Biochemist: The target is a blue (type 1) copper domain-containing protein from Gemmatimonadota: MQRLLILTTALTALAACSEHSAPSGVGGTTVAVEDNRFTPQQLPIASGSTVTWQWRGGSLHNVTFDDGPTSTTQEDGQFQRQFTAAGTYPYHCTIHGLAMSGSVVVQ

The starting binder is a nanobody, numbered sequentially along its chain: QVQLQESGGGLVQAGGSLRLSCVASGRIPSTNPMVWFRQAPGKERKFVAAIDGGLTSSAESVKGRFTISRDNAKNTVHLQMNSLKPEDTAVYYCHSLDVPRRVEYWGKGTQVTVSS

Predicted structure:
Amino acid sequence: MQRLLILTTALTALAACSEHSAPSGVGGTTVAVEDNRFTPQQLPIASGSTVTWQWRGGSLHNVTFDDGPTSTTQEDGQFQRQFTAAGTYPYHCTIHGLAMSGSVVVQ
Amino acid sequence: QVQLQESGGGLVQAGGSLRLSCVASGRIPSTNPMVWFRQAPGKERKFVAAIDGGLTSSAESVKGRFTISRDNAKNTVHLQMNSLKPEDTAVYYCHSLDVPRRVEYWGKGTQVTVSS
Repeated sequence: MQRLLILTTALTALAACSEHSAPSGVGGTTVAVEDNRFTPQQLPIASGSTVTWQWRGGSLHNVTFDDGPTSTTQEDGQFQRQFTAAGTYPYHCTIHGLAMSGSVVVQ
Repeated sequence: QVQLQESGGGLVQAGGSLRLSCVASGRIPSTNPMVWFRQAPGKERKFVAAIDGGLTSSAESVKGRFTISRDNAKNTVHLQMNSLKPEDTAVYYCHSLDVPRRVEYWGKGTQVTVSS
């Protein structure tokens, strides 16, 4: 006699739990600046995230974006950039040319 | 138009030295990196050395043997190659990147051949 009422409750509970598992919106995602590549080469992030480039090699590199922002040329340390607008943001190292390239993909 | 021209290649015995030059024609800002690459037969082109302002960097395989320098007054970059090995045999290319346009400028290359 109560079987039909239980079926409607199960459907609503499953939908509510799954749809609120969005990624944490803000925080650093790390790209290693190696000799002579960016790892990962393509980095997907959520809008509003800050990306940190960390130098892990011993050589001079920089992070030079096509849309203008550029790190200093350095052998160690960090560079950070926050992204808000969705899109693909290509960058490269001007020392090693376009063979040393990466991108940030903002969703 | 930017053009790069290498010179100073040739045949040398192992343990010998060569000095390569790369002359830029056109307007390359003195603050742009200038880079040497090399390509051995059947191999991909590999980084050798770079100069960016007063900073220099070299591939591990050539550290202590090769020295890059820049003469901004003559718009020229040099690669001093000492203690040459047969493994250094390659065509050596000079390179600069036009960052806003994403255009790479390459010289035609200069052959370096190191006999054992």

How does it sit?

Structural biologist: Mostly against target loops. Its P33, F47 and D52 gather around the target's I95, while S57 rests on target L60. From CDR3, L97, R102 and E104 meet target L98, and R102 pairs with target D66. Every structure and binding outcome here is computed, not measured.

Biochemist: In the binder's CDR2, S58 only grazes target S59. Can the S58H variant out-bind the starting design?

Structural biologist: No, a tie is predicted. Histidine finds no lasting contact, so the start remains our template, the design we build on and compare against.

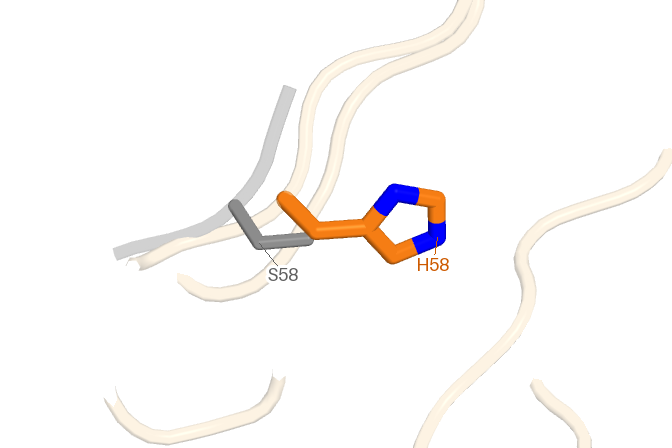
S58H, with no target residue near enough to draw; close-ups show old side chains gray, new ones orange and target residues blue. Throughout, dashed lines are the polar contacts of just the one model drawn; the description keeps to bonds found in a majority of the models.

Biochemist: Binder D52 hydrogen-bonds to target T73 and touches I95, L97 lies against target H92 and L98, and V99 skims T64, H92 and T94. With D52L, L97H and V99T, would binding suffer?

Structural biologist: Yes, predicted binding suffers, and no reliable pose emerges. Leucine cannot make aspartate's hydrogen bond, but any of the replacements could be responsible.

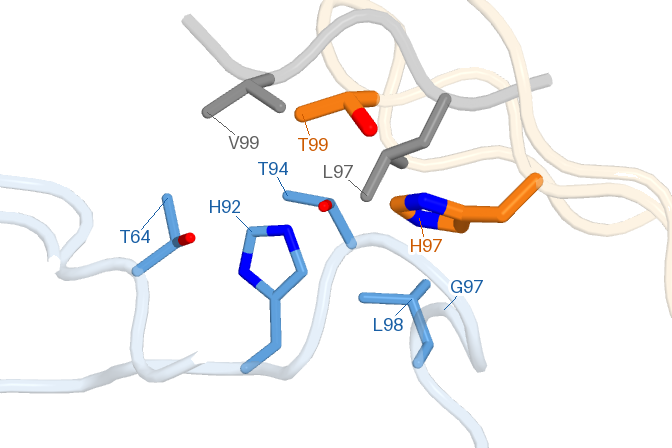
L97H and V99T near target T64, H92, T94 and L98.

Biochemist: Could L55K, L97V and R101I weaken the interaction? Binder L55 brushes target L60 and T73, L97 meets H92 and L98, and R101 has no stable contact.

Structural biologist: Yes, they likely weaken it. The placement becomes uncertain. Shortening residue 97 or putting charge near the target's greasy L60 might be the cost.

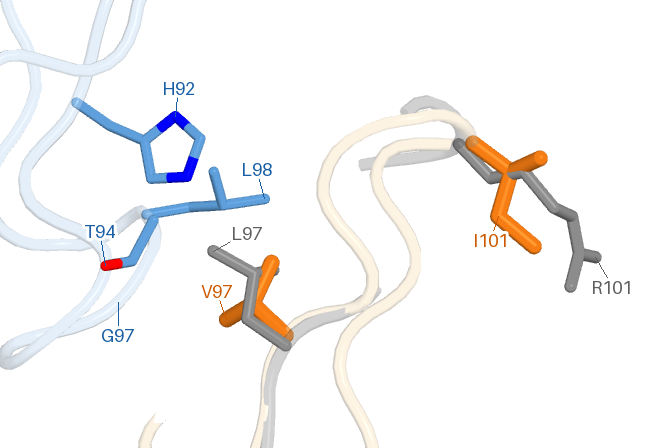
L97V and R101I with target H92, T94, G97 and L98.

Biochemist: The binder's R102 forms a salt bridge with target D66 and leans on L98. Is binding lower or higher after R102S?

Structural biologist: Lower, in the prediction, with no trustworthy pose. Serine has neither the charge to pair with D66 nor the length to cover L98, which probably explains it.

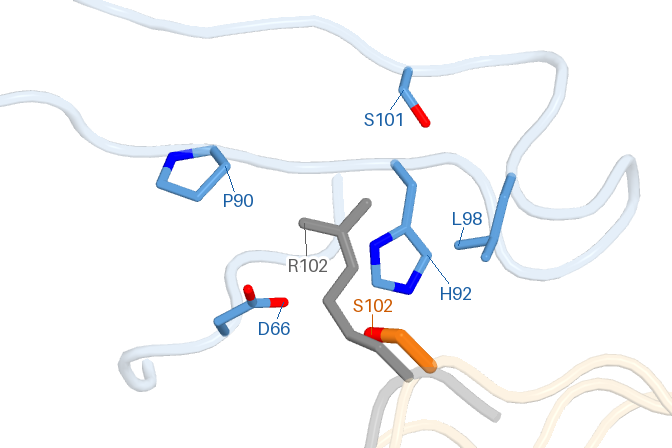
R102S near target D66, H92 and L98.

Biochemist: A50, in CDR2, only just reaches target I95. Does A50T compromise recognition?

Structural biologist: Yes, modelled recognition is compromised, and the docking is unsettled. There may be too little room beside I95 for a branched side chain.

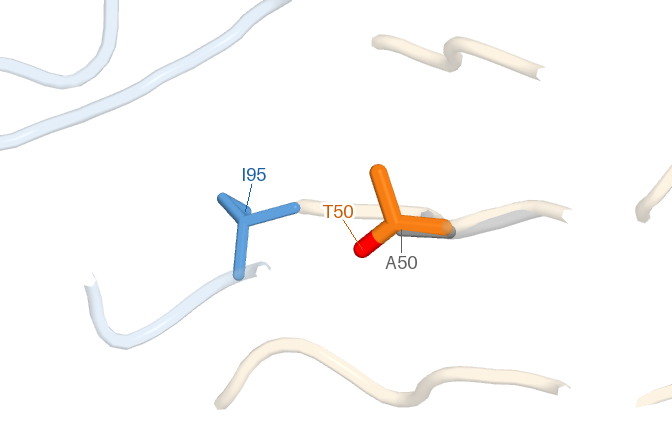
A50T beside target I95, laid onto the template's pose.

Biochemist: Back to binder S58 and its faint touch on target S59. Does S58E improve affinity?

Structural biologist: Yes, predicted affinity improves. Glutamate makes no persistent contact with the target, so the contacts don't explain the gain. The S58E variant becomes the template.

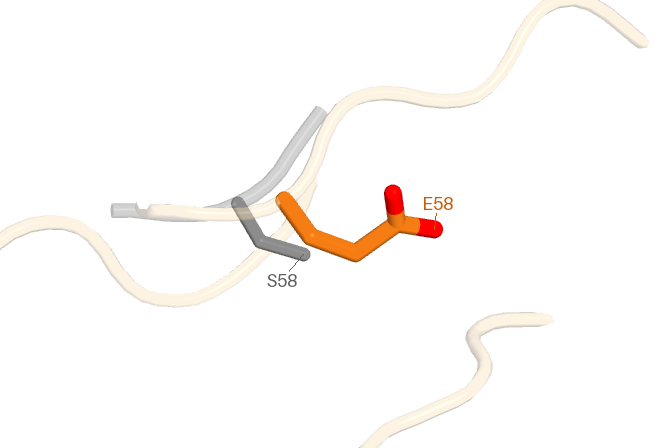
S58E, with no target residue close enough to show.

Biochemist: In this template, CDR2's S57 rests on target L60 and hydrogen-bonds to its backbone. Can S57W out-bind it?

Structural biologist: No, it is predicted to fall far short, without a dependable pose. Tryptophan gives up the hydroxyl, and its bulk may not fit with the rest of this interface as it stands.

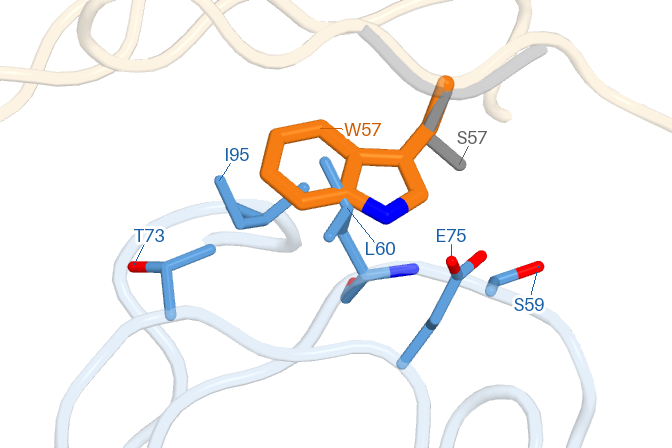
S57W laid onto the template's pose, near target L60, T73 and E75.

Biochemist: Binder T31 has no steady partner, L55 now lies against target L60, and R102 bridges to D66. If T31D, L55K and R102G were made, would binding suffer?

Structural biologist: Yes, badly, by the prediction, and no clear arrangement appears. Losing the salt bridge is a plausible cause, though the other replacements may contribute.

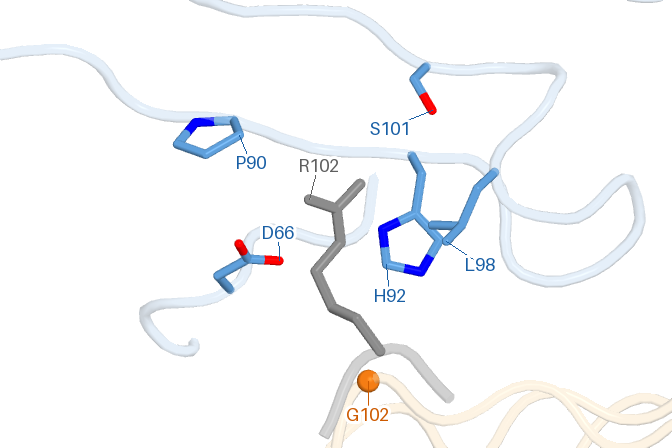
R102G near target D66, H92 and L98.

Biochemist: Could S57W, L97S and E104D together weaken the interaction? Binder S57 holds target L60, L97 currently touches T94 and L98, and E104 hydrogen-bonds to the L98 backbone.

Structural biologist: Unlikely; they should strengthen it greatly, and this becomes the template. W57 spreads over target L60 and T73. S97 hydrogen-bonds to target H92 while touching T94. D104 keeps the backbone bond and nestles against target G97 and L98.

Elsewhere, binder F47 trades target H96 for L60, V99 settles on T64, L55 leaves L60, and D52 packs less against T73. Since S57W alone fares poorly, the smaller CDR3 side chains may allow a seating that accommodates the ring. No single replacement can take the credit.

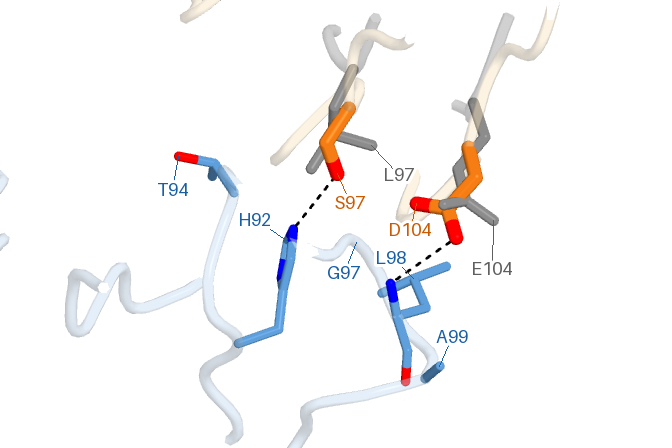
L97S and E104D against target H92, T94, G97 and L98.

Biochemist: Now binder S97 bonds to target H92, V99 covers T64 and H92, and D104 holds the L98 backbone. Is binding lower or higher after S97Q, V99F and D104M?

Structural biologist: Much lower, as computed, with no convincing pose. All are larger and may crowd this patch, and methionine cannot replace aspartate's hydrogen bond.

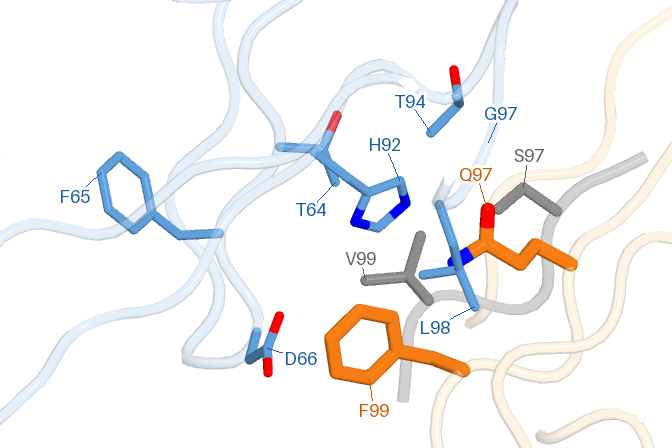
S97Q and V99F near target T64, H92, T94 and L98.

Biochemist: CDR1's P33 sits on target T94 and I95, D52 bonds to T73, and V99 touches T64 and H92. Do P33H, D52L and V99T compromise recognition?

Structural biologist: Yes, predicted recognition is severely compromised. Yet H33 hydrogen-bonds to T73 and T94 and still touches I95, while T99 keeps valine's contacts and bonds to H92. L52 loses its hold. Perhaps the new bonds don't repay the cost of burying polar groups, or of losing proline's rigidity and the aspartate.

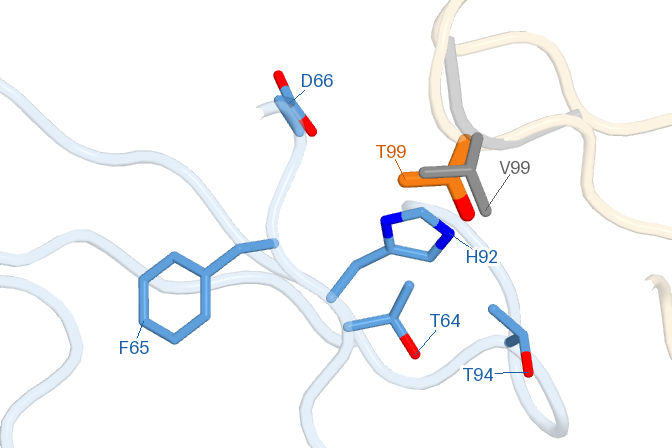
V99T near target T64, H92 and T94.

Biochemist: Binder R102 still engages target D66 and L98. Does R102N improve affinity?

Structural biologist: No, predicted affinity drops sharply. Asparagine still touches L98 but loses D66, which points to the salt bridge as arginine's key contribution.

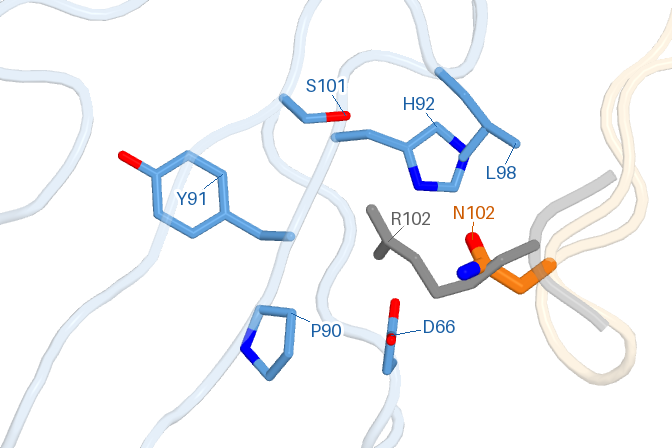
R102N with target D66, H92 and L98.

Biochemist: The binder's V35 presses on target I95. Can V35L out-bind the template?

Structural biologist: No, it falls far short in the model, and its position is unresolved. Leucine is also hydrophobic, so the likely trouble is its greater length and different shape in a snug spot.

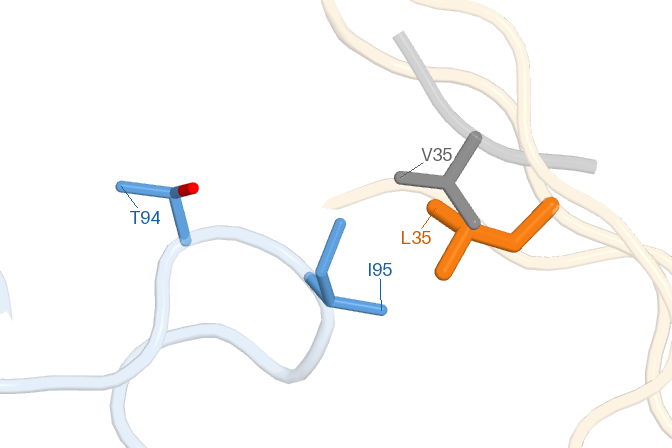
V35L beside target T94 and I95.

Biochemist: Binder D52 bonds to target T73 and R102 to D66, while the binder's H95 skims the target loop from T94 to G97. Would binding suffer with D52S, H95L and R102M?

Structural biologist: Yes, it is expected to suffer heavily; no firm pose is found. Methionine is long but uncharged, and serine may not reach T73. Their effects can't be separated from H95L's.

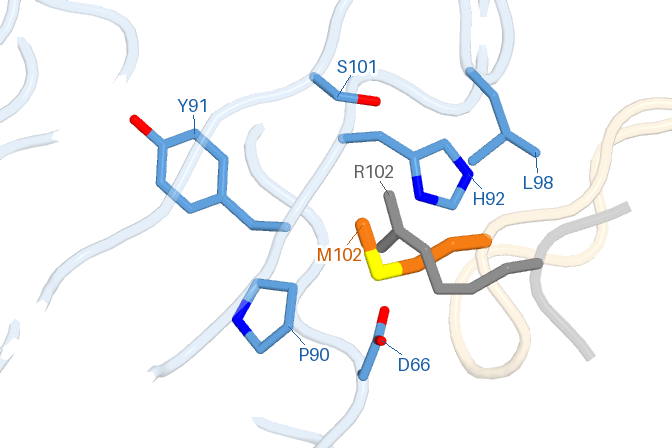
R102M laid onto the template's pose, near target D66 and L98.

Biochemist: Could H95R, R102K and D104Y weaken the interaction? They replace the binder's light touch on that loop, its bridge to D66 and its bond to the L98 backbone.

Structural biologist: Yes, they likely weaken it greatly, leaving the docking in doubt. Lysine keeps the charge, but the bulky newcomers at 95 and 104 may crowd the loop, so this doesn't tell us whether lysine alone would serve.

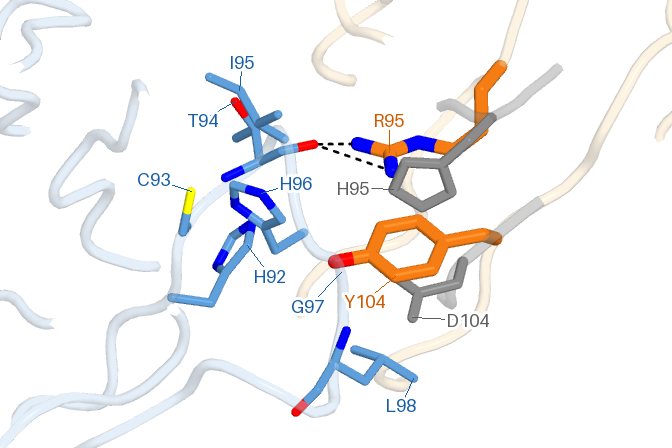
H95R and D104Y along the target stretch from H92 to L98.

Biochemist: Binder T56 has no lasting contact, W57 covers target L60 and T73, and S97 bonds to H92. Is binding lower or higher after T56S, W57S and S97L?

Structural biologist: The prediction is far lower. S56 grazes target L60 and E75, S57 touches L60 and bonds to E75, and L97 lies on T94, G97 and L98 without the H92 bond. Binder R102 bonds to H92 instead and D52 packs on T73, but F47 loses L60 and I95, and V99 loses T64. Restoring the original residues at 57 and 97 seems to undo the seating even with D104 present, although T56S clouds that reading.

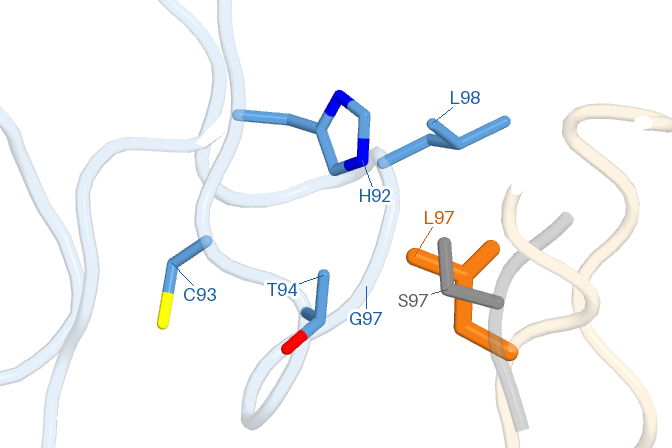
S97L near target H92, T94, G97 and L98.

Biochemist: Do S97D, R102E and D104E compromise recognition? The present binder residues hold target H92, D66 and the L98 backbone, respectively.

Structural biologist: Yes, computed recognition deteriorates greatly, with no credible placement. E102 would face the like-charged D66, and clustering acids in CDR3 may add repulsion.

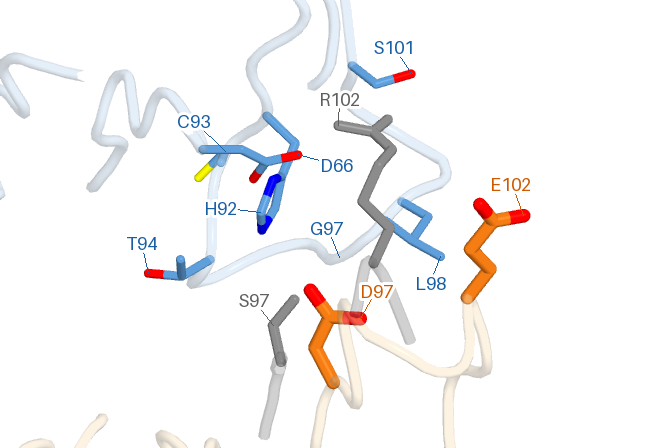
S97D and R102E near target D66, H92 and L98.

Biochemist: Binder P33 rests on target T94 and I95, W57 on L60 and T73, and H95 brushes the T94 to G97 loop. Do P33S, W57Q and H95Y improve affinity?

Structural biologist: No, predicted affinity drops steeply, and the pose is indeterminate. Replacing the proline and tryptophan rings with polar groups plausibly costs packing, though the tyrosine could also interfere.

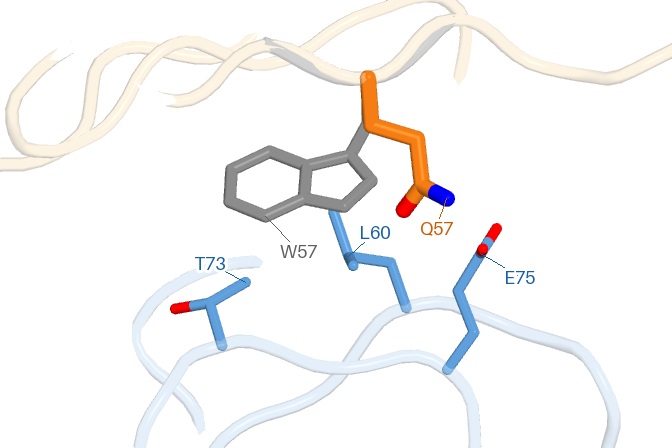
W57Q laid onto the template's pose, near target L60, T73 and E75.

Biochemist: Which design comes out best overall?

Structural biologist: The one carrying S57W, S58E, L97S and E104D. It is predicted to bind far better than the start, with moderate confidence in its interface: QVQLQESGGGLVQAGGSLRLSCVASGRIPSTNPMVWFRQAPGKERKFVAAIDGGLTWEAESVKGRFTISRDNAKNTVHLQMNSLKPEDTAVYYCHSSDVPRRVDYWGKGTQVTVSS

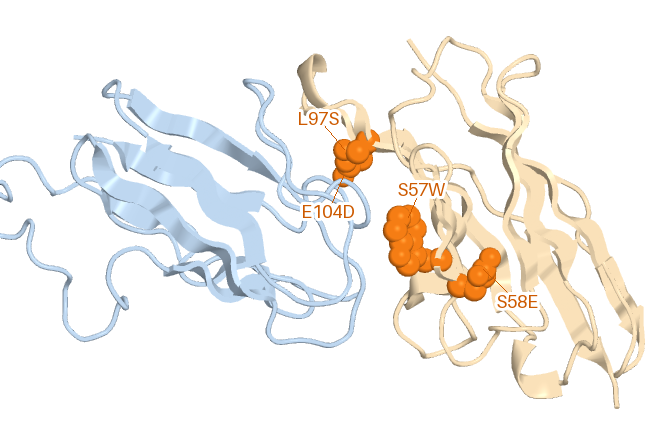
The final complex, with the target pale blue, the binder pale orange and side chains that differ from the start as orange spheres.

Biochemist: So what does this target want from a binder?

Structural biologist: The predictions favor close nonpolar packing around the target's I95, from binder P33, V35 and F47, with F37 against neighboring H96. They favor arginine at binder 102, reaching across target L98 to pair with D66. They also favor, as a set, tryptophan at 57 over target L60 and T73, serine at 97 bonding to H92, and aspartate at 104 holding the L98 backbone. Binder D52 on target T73 and V99 on T64 and H92 complete the interface, though neither is tested alone. Glutamate at 58 helps for reasons the contacts don't reveal.

They argue against removing the positive charge at 102, enlarging 35 or 50 beside target I95, and introducing W57 without its CDR3 companions. Combinations that add bulk to CDR3 also fare poorly, and new hydrogen bonds alone are no guarantee of better predicted binding.